The target is a phage gp6-like head-tail connector protein from Hyphomicrobiales.

Target sequence: MALVDLDLVKKHLRVDWDDEDVEIEAYLAAAETIITEYLDRAILPTGPVPEDNPTAMIVTPPITAAILLVTNDLFDNRTPHESDGEAMLSPTVRRLLAPYRVWRQMEDEHGRPL

Starting antibody Fv, with VH and VL each numbered sequentially: VH: QVQLVQSGAEVKKPGSSVKVSCKASGGSLGNRPVSWVRQAPGQGLEWMGWILPFIGFANYAQKFQGRVIITADESSNTAYMELNSLKSEDTAVYYCAKYGYEEDRSSGRRTLIGLDIWGQGTMVTVSS VL: DIVLTQTPLSLPVSLGDQASISCRSSQSLLGSRSKNRLHWYLQKPGQSPKLLIYKVSNRASGVPDRFSGSGSGTDFTLKISRVEAEDLGVYFCSQIVNANQLTFGAGTKLELK

Computed backbone of the complex, before any changes:
């Protein structure tokens, strides 16, 4: 289920033609997945939050802005596929997402808490 | 003019895996989706998923989530579809395909025309 | 989930006949971003599908003008004004929705009586 409407994406990219909708939708899907995996929680377009997944949340304006920024980066530039998802996120995008990220116990290379 | 050439037919046992290749010639796979579509004998067409070859992001049809892995290798200009845990109902011809575009030479604008570029198909037979 | 329903599933004809094939979508294809993205393909025996009509009514390069498409919203039609031998095969309608997910109709086999 899409978190951001394609028409909003196209306005952000300043695209008023249909010629590249296939590519733009693919980049949008990639951006939504990258961000959802970074947040480590389900992001839903509308409510209610499922009882069996209490860390799920409804998409917010900062998350929408992050999705638009990442989609624009994919549309304008090619990103190496061997980068992890965090390497693809700019400092600006990371700041937008920080309040919503679910944090896991961080560990050193030996499995011990940091 | 881009052409898609697929690997040859395969015979597999149930429970095994198959990996079909799709090599582009006459042009790059590019940064546009490459789709995989299958057709069981005497049946219709079934979309499996797509990949953005340069960034390596793949999206899968719900039916195949967890069993299919779609990848690409930019250096060899080749996309791959791997289907795991094969069953007899996975017997089909497997196609890779790309969207075509028509360009207006006077304006330079391109119009999406659907899946216009298809590989020749790869028959995968799953039998015990 | 959008379902494309084709009728008929088999269409026997004589050469020179007019043929008409229907594709019905379970949901309207009139969206702000996917304005009638309904395509038609022909698959001849032993061959890959070949695009005939894109976006309801536009003929792909090299497709004869005896092929025409029409429709909007939920109901779409492919017509062949005078069937020729090279037109025999299975016709599929297709559409593209959400995140480039494709849906195909079950096919209509155009065959000689």
């Amino acid at each position: 289920m899409a978190l951001v409407d394609l028409d909003l994406v196209k306005k952000h990219l300043r695209v008023d033609w249909d010629d590249e909708d296939v590519e733009i939708e693919a980049y949008l899907a990639a951006a939504e997945t990258i961000i959802t995996e970074y947040l480590d929680r389900a992001i839903l377009p509308t409510g209610p939050v499922p009882e069996d997944n209490p860390t799920a949340m409804i998409v917010t304006p900062p998350i929408t802005a992050a999705i638009l920024l990442v989609t624009n980066d994919l549309f304008d530039n090619r990103t190496p596929h061997e980068s992890d998802g965090e390497a693809m996120l700019s400092p600006t995008v990371r700041r937008l997402l920080a309040p919503y990220r679910v944090w896991r116990q961080m560990e050193d290379e030996h499995g011990r808490p940091l | 003019q881009v052409q898609l050439v697929q690997s040859g037919a395969e015979v597999k046992k149930p429970g095994s895996s198959v990996k079909v290749s799709c090599k582009a010639s006459g042009g790059s796979l590019g940064n546009r989706p490459v789709s995989w579509v299958r057709q069981a004998p005497g049946q219709g067409l079934e979309w499996m998923g797509w990949i953005l070859p340069f960034i390596g992001f793949a999206n899968y049809a719900q039916k195949f989530q967890g069993r299919v892995i779609i990848t690409a290798d930019e250096s060899s200009n080749t996309a791959y579809m791997e289907l795991n845990s094969l069953k007899s109902e996975d017997t089909a011809v497997y196609y890779c395909a790309k969207y075509g575009y028509e360009e207006d030479r006077s304006s330079g604008r391109r119009t999406l025309i659907g899946l216009d570029i298809w590989g020749q198909g790869t028959m995968v037979t799953v039998s015990s | 989930d959008i379902v494309l329903t084709q009728t008929p599933l088999s269409l026997p004809v004589s050469l020179g006949d007019q043929a008409s094939i229907s594709c019905r979508s379970s949901q309207s294809l009139l969206g702000s971003r996917s304005k009638n993205r309904l395509h038609w393909y022909l698959q001849k025996p032993g061959q890959s599908p070949k695009l005939l009509i894109y976006k309801v009514s536009n003929r792909a390069s090299g497709v004869p003008d005896r092929f025409s498409g029409s429709g909007s919203g939920t109901d779409f039609t492919l017509k062949i004004s005078r069937v020729e031998a090279e037109d025999l095969g299975v016709y599929f309608c297709s559409q593209i929705v959400n995140a480039n997910q494709l849906t195909f109709g079950a096919g209509t086999k155009l065959e000689l009586k």

All structures and binding effects described here are computed predictions rather than measurements.

## Design 1: VH R110->P and VL V97->A

The first substitutions replace VH R110, which grazes target D19 and E20, and VL V97, which grazes target E25. Predicted binding is essentially unchanged, and the starting design remains the parent sequence. P110 rests against target E20, A97 makes no lasting contact, and VL K55 gains a salt bridge to target D19. Both old side chains probably contribute little.

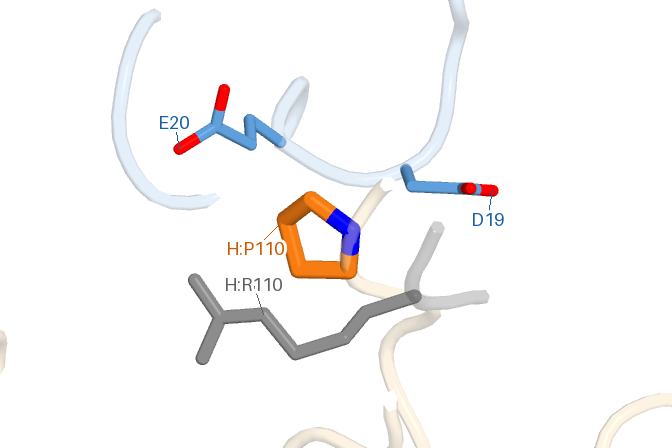
VH R110->P beside target D19 and E20, with the old side chain gray, the new one orange and target residues blue. Throughout, dashed lines are the polar contacts of just the one model drawn; the text counts only contacts that most of the models share.

## Design 2: VH R110->L and VL R33->Y

Leucine now replaces the lightly engaged VH R110, while tyrosine replaces VL R33, which lies against target L6 and forms a salt bridge with E25. The pair is predicted to diminish binding and is dropped. The model cannot place this antibody reliably. Losing the charge of VL R33 is a plausible cause, although the two substitutions cannot be separated.

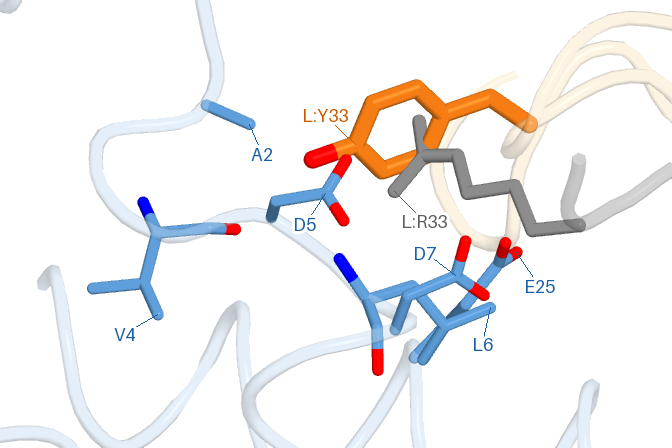
VL R33->Y, overlaid on the parent pose, near target L6, D7 and E25.

## Design 3: VH L112->F and VL S32->D

VH L112, in CDR-H3, contacts target V22, whereas VL S32 only brushes target D7. Together, the substitutions are predicted to stabilize the complex, and this design becomes the parent sequence. F112 spans target V22 and D19, D32 has no persistent partner, and VL K55 pairs with target D19. The broader aromatic ring may cover this surface more fully, though its effect is not isolated.

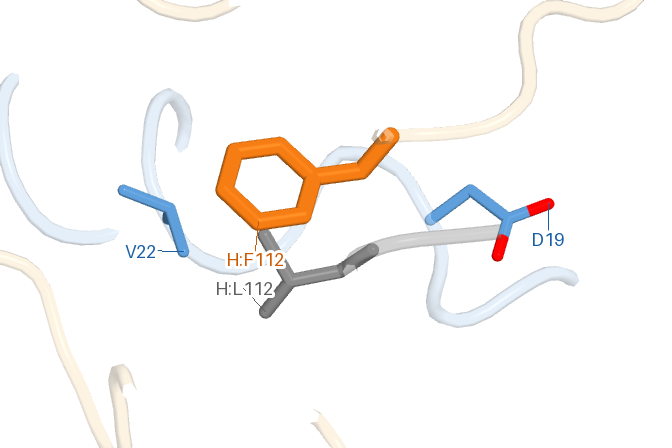
VH L112->F with target D19 and V22.

## Design 4: VH R109->H and VL R33->L

In the new parent, VH R109 lies against target W17 and forms a salt bridge with D16, while VL R33 only skims target D21 and E25. By the model, the variant is less likely to bind, so the parent stands. H109 keeps target W17 but loses D16, and L33 finds no partner. Hydrogen bonds appear elsewhere, but VL K35 approaches the like-charged target K10. Removing two arginines probably weakens the attraction to this acidic surface.

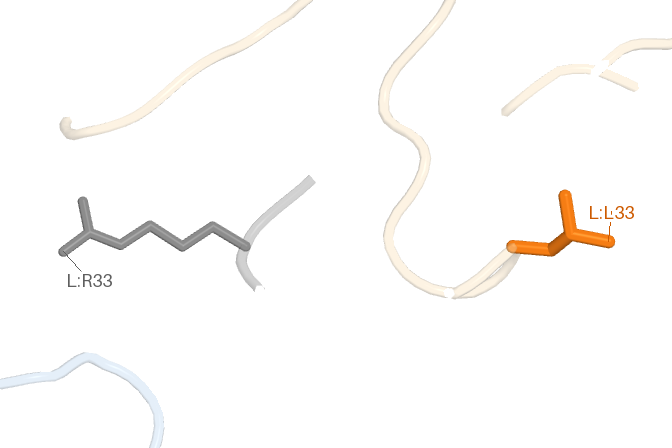
VL R33->L, with the parent overlaid on the new pose and no target residue close enough to show.

## Design 5: VH R32->E and VH R110->H

VH R32 lies along target E23 and forms a salt bridge with it; both it and VH R110 sit near the positive target R78. Replacing them is predicted to destabilize the complex, and neither substitution is kept. E32 disengages and H110 merely grazes target E20, although VL K35 gains a salt bridge to target D18. Placing an acid near target E23 may cost more than relieving repulsion from R78 returns.

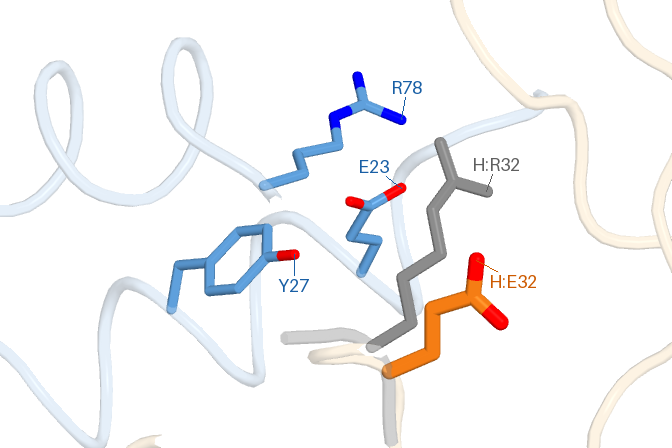
VH R32->E with target E23, Y27 and R78.

## Design 6: VH P33->L and VL G31->S

VH P33, in CDR-H1, touches target E23, while VL G31 has no regular contact. The model finds this design more likely to bind, and both substitutions enter the parent sequence. L33 reaches target V22, E23 and A26, whereas S31 stays uninvolved. VH Y101 gains contact with target E20, though VH Y99 loses target V22. Leucine plausibly fills the space along the target helix better than proline, but the substitutions are tested only together.

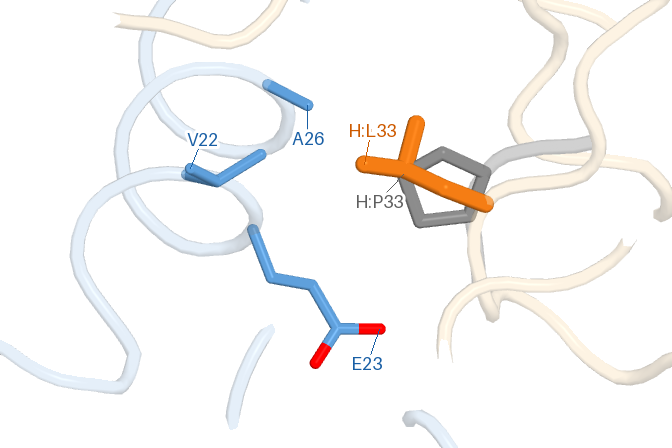
VH P33->L with target V22, E23 and A26.

## Design 7: VH L33->F and VL R33->L

Phenylalanine replaces VH L33, which covers target V22, E23 and A26, and leucine replaces VL R33, now in a salt bridge with target D7. Binding is predicted to diminish sharply, and the pair is discarded. No dependable binding orientation emerges. Because VL R33->L still allowed one in design 4, crowding of the helix by the rigid ring is a reasonable suspicion, perhaps compounded by the lost charge.

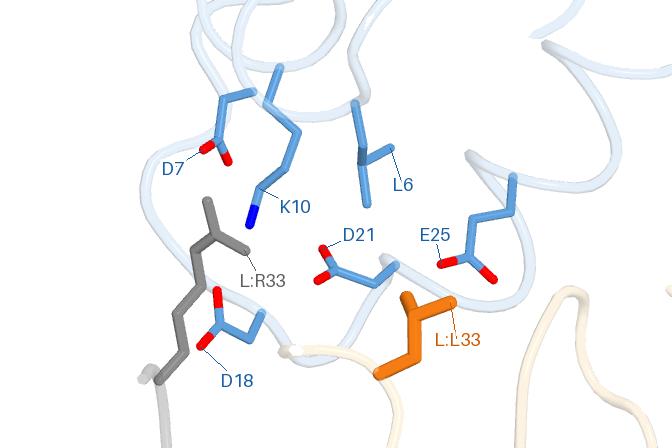
VL R33->L, overlaid on the parent pose, near target L6, D7, K10, D18, D21 and E25.

## Design 8: VH I113->L

VH I113 belongs to CDR-H3 but makes no sustained contact with the target. Its replacement is predicted to boost binding and is carried forward. L113 does not engage the target either, yet VH Y99 and F112 both regain contact with target V22. The effect therefore seems indirect: moving the side-chain branch away from the backbone may let the loop settle more favorably.

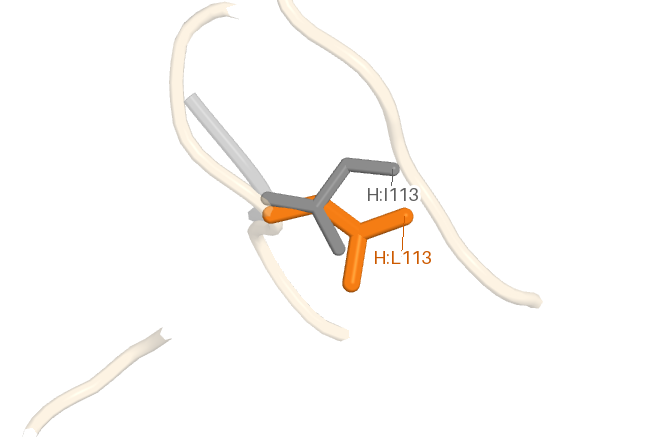
VH I113->L, with no target residue close enough to show.

## Design 9: VH L115->I and VL R37->K

VH L115 has no regular target contact. VL R37 has a hydrogen bond to the backbone of target D18, a salt bridge with D21 and contact with V22. The substitutions leave predicted stability about level, and the parent is retained. I115 remains uninvolved, while K37 keeps the hydrogen bond and leans on target D18 but loses D21 and V22. VH F112 also loses target V22. The contacts do not explain why these losses cost so little.

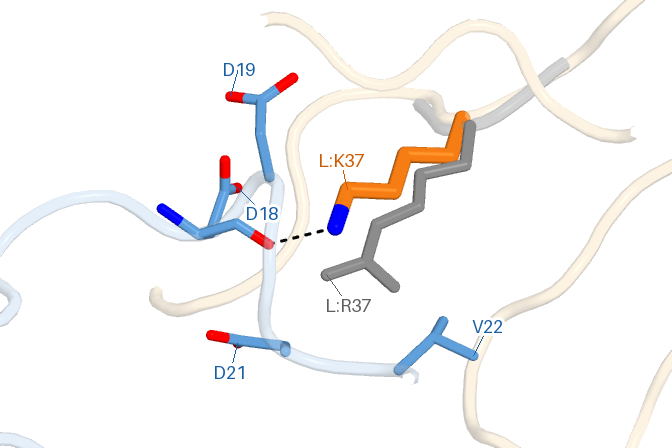
VL R37->K with target D18, D19, D21 and V22.

## Design 10: VH N31->W and VH R32->H

VH N31 makes a backbone hydrogen bond to target Y27, and VH R32 touches target R78 while keeping its salt bridge with E23. This design is less likely to bind, by the model, and is set aside. W31 contacts target R78 and T79, but the Y27 bond is gone and H32 disengages. VH L33 also loses target E23, and VH Y99 loses target V22. As in design 5, losing the E23 salt bridge may contribute, and tryptophan may displace the loop.

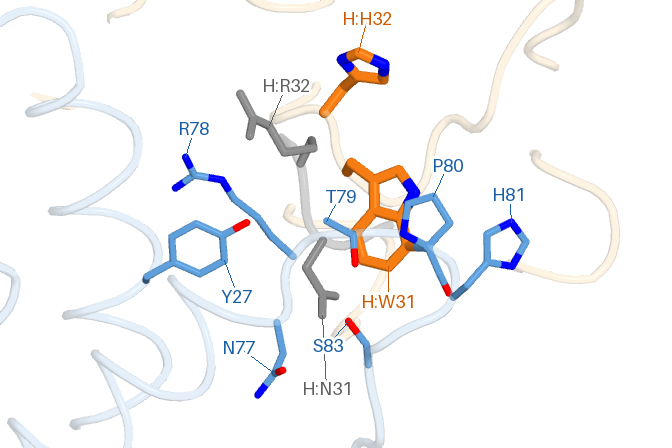
VH N31->W and R32->H near target Y27, R78 and T79.

## Design 11: VH F57->S

VH F57, in CDR-H2, covers target A29, A30 and T33. Serine is predicted to destabilize the complex, so phenylalanine stays. S57 reaches only target A30, and VL R33 loses its salt bridge to target D7. The small target side chains here probably offer a flat, largely nonpolar patch that suits a ring better than a short polar group.

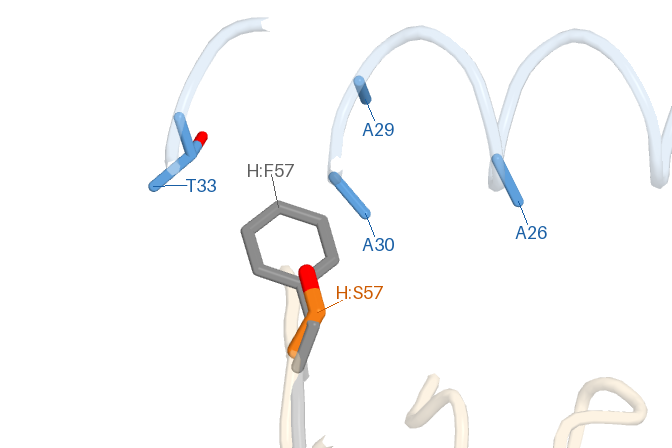
VH F57->S with target A26, A29, A30 and T33.

## Design 12: VH I55->V

VH I55, also in CDR-H2, rests against target L74. Shortening it makes little difference to predicted binding, and the parent is unchanged. V55 still meets target L74, although VH R32 lies less closely against target E23. A branched hydrophobic side chain of either size appears sufficient.

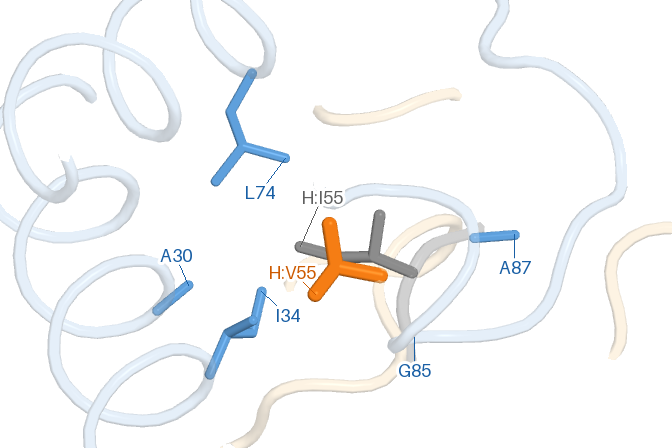
VH I55->V near target A30, I34 and L74.

## Design 13: VL K35->E and VL V97->P

VL K35 lies against target D18 and forms a salt bridge with it, while VL V97 has no steady partner. The model rates the variant about as likely to bind as the parent, which is kept. Neither new residue engages the target; VL A99 gains contact with target E25, and VH F112 loses target V22. Tolerance of the charge reversal suggests that the D18 salt bridge is dispensable, perhaps because glutamate can turn toward solvent.

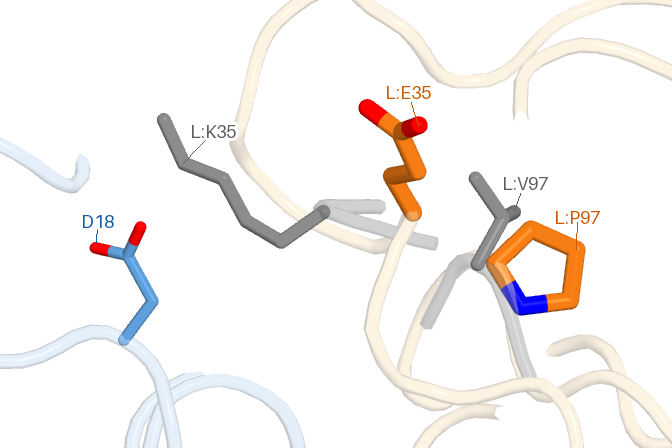
VL K35->E and V97->P, with target D18.

## Design 14: VH L52->R

VH L52, in CDR-H2, nestles against target A26 and Y27. Arginine is predicted to destabilize the complex severely and is not adopted. The model finds no credible arrangement of the partners. A long, charged side chain probably cannot be buried against this nonpolar part of the helix.

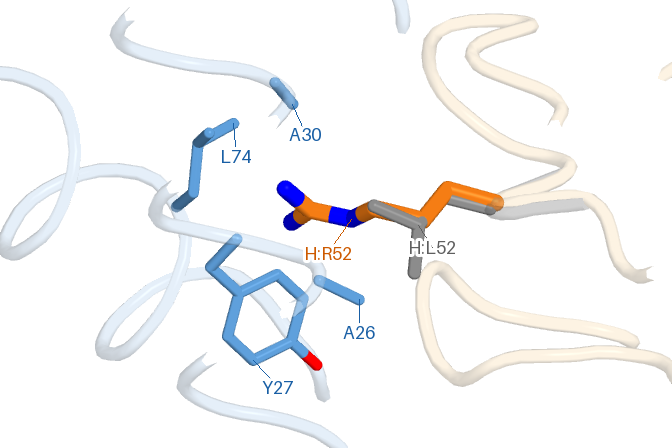
VH L52->R, overlaid on the parent pose, near target A26, Y27, A30 and L74.

## What the predictions favor

Design 8 is the best overall, carrying VH P33->L, L112->F and I113->L with VL G31->S and S32->D. By the model, it is far more likely to bind than the starting design, although its interface is predicted with only moderate confidence.

Final sequence: VH: QVQLVQSGAEVKKPGSSVKVSCKASGGSLGNRLVSWVRQAPGQGLEWMGWILPFIGFANYAQKFQGRVIITADESSNTAYMELNSLKSEDTAVYYCAKYGYEEDRSSGRRTFLGLDIWGQGTMVTVSS VL: DIVLTQTPLSLPVSLGDQASISCRSSQSLLSDRSKNRLHWYLQKPGQSPKLLIYKVSNRASGVPDRFSGSGSGTDFTLKISRVEAEDLGVYFCSQIVNANQLTFGAGTKLELK

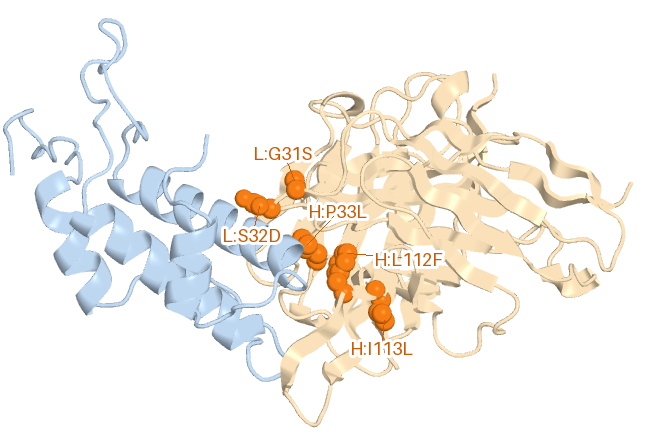
The final complex, with the target pale blue, the antibody pale orange and side chains differing from the start as orange spheres.

The predictions favor well-fitted hydrophobic side chains along the target helix from V22 to T33: leucine at VH 33 and 52, and phenylalanine at VH 57 and 112. Isoleucine or valine at VH 55 serves against target L74, and leucine at VH 113 appears to help indirectly.

Around this core, the acidic target surface favors positive partners: VH R32 for target E23, VH R109 for target D16, and VL R33 for target D7 or E25. This evidence comes from paired substitutions, and not every salt bridge appears necessary, since changes at VL 35 and 37 are tolerated.

The predictions argue most directly against arginine at VH 52 and serine at VH 57. Less conclusively, they disfavor bulky rings at VH 31 and 33 and the removal of the arginines at VH 32, VH 109 and VL 33.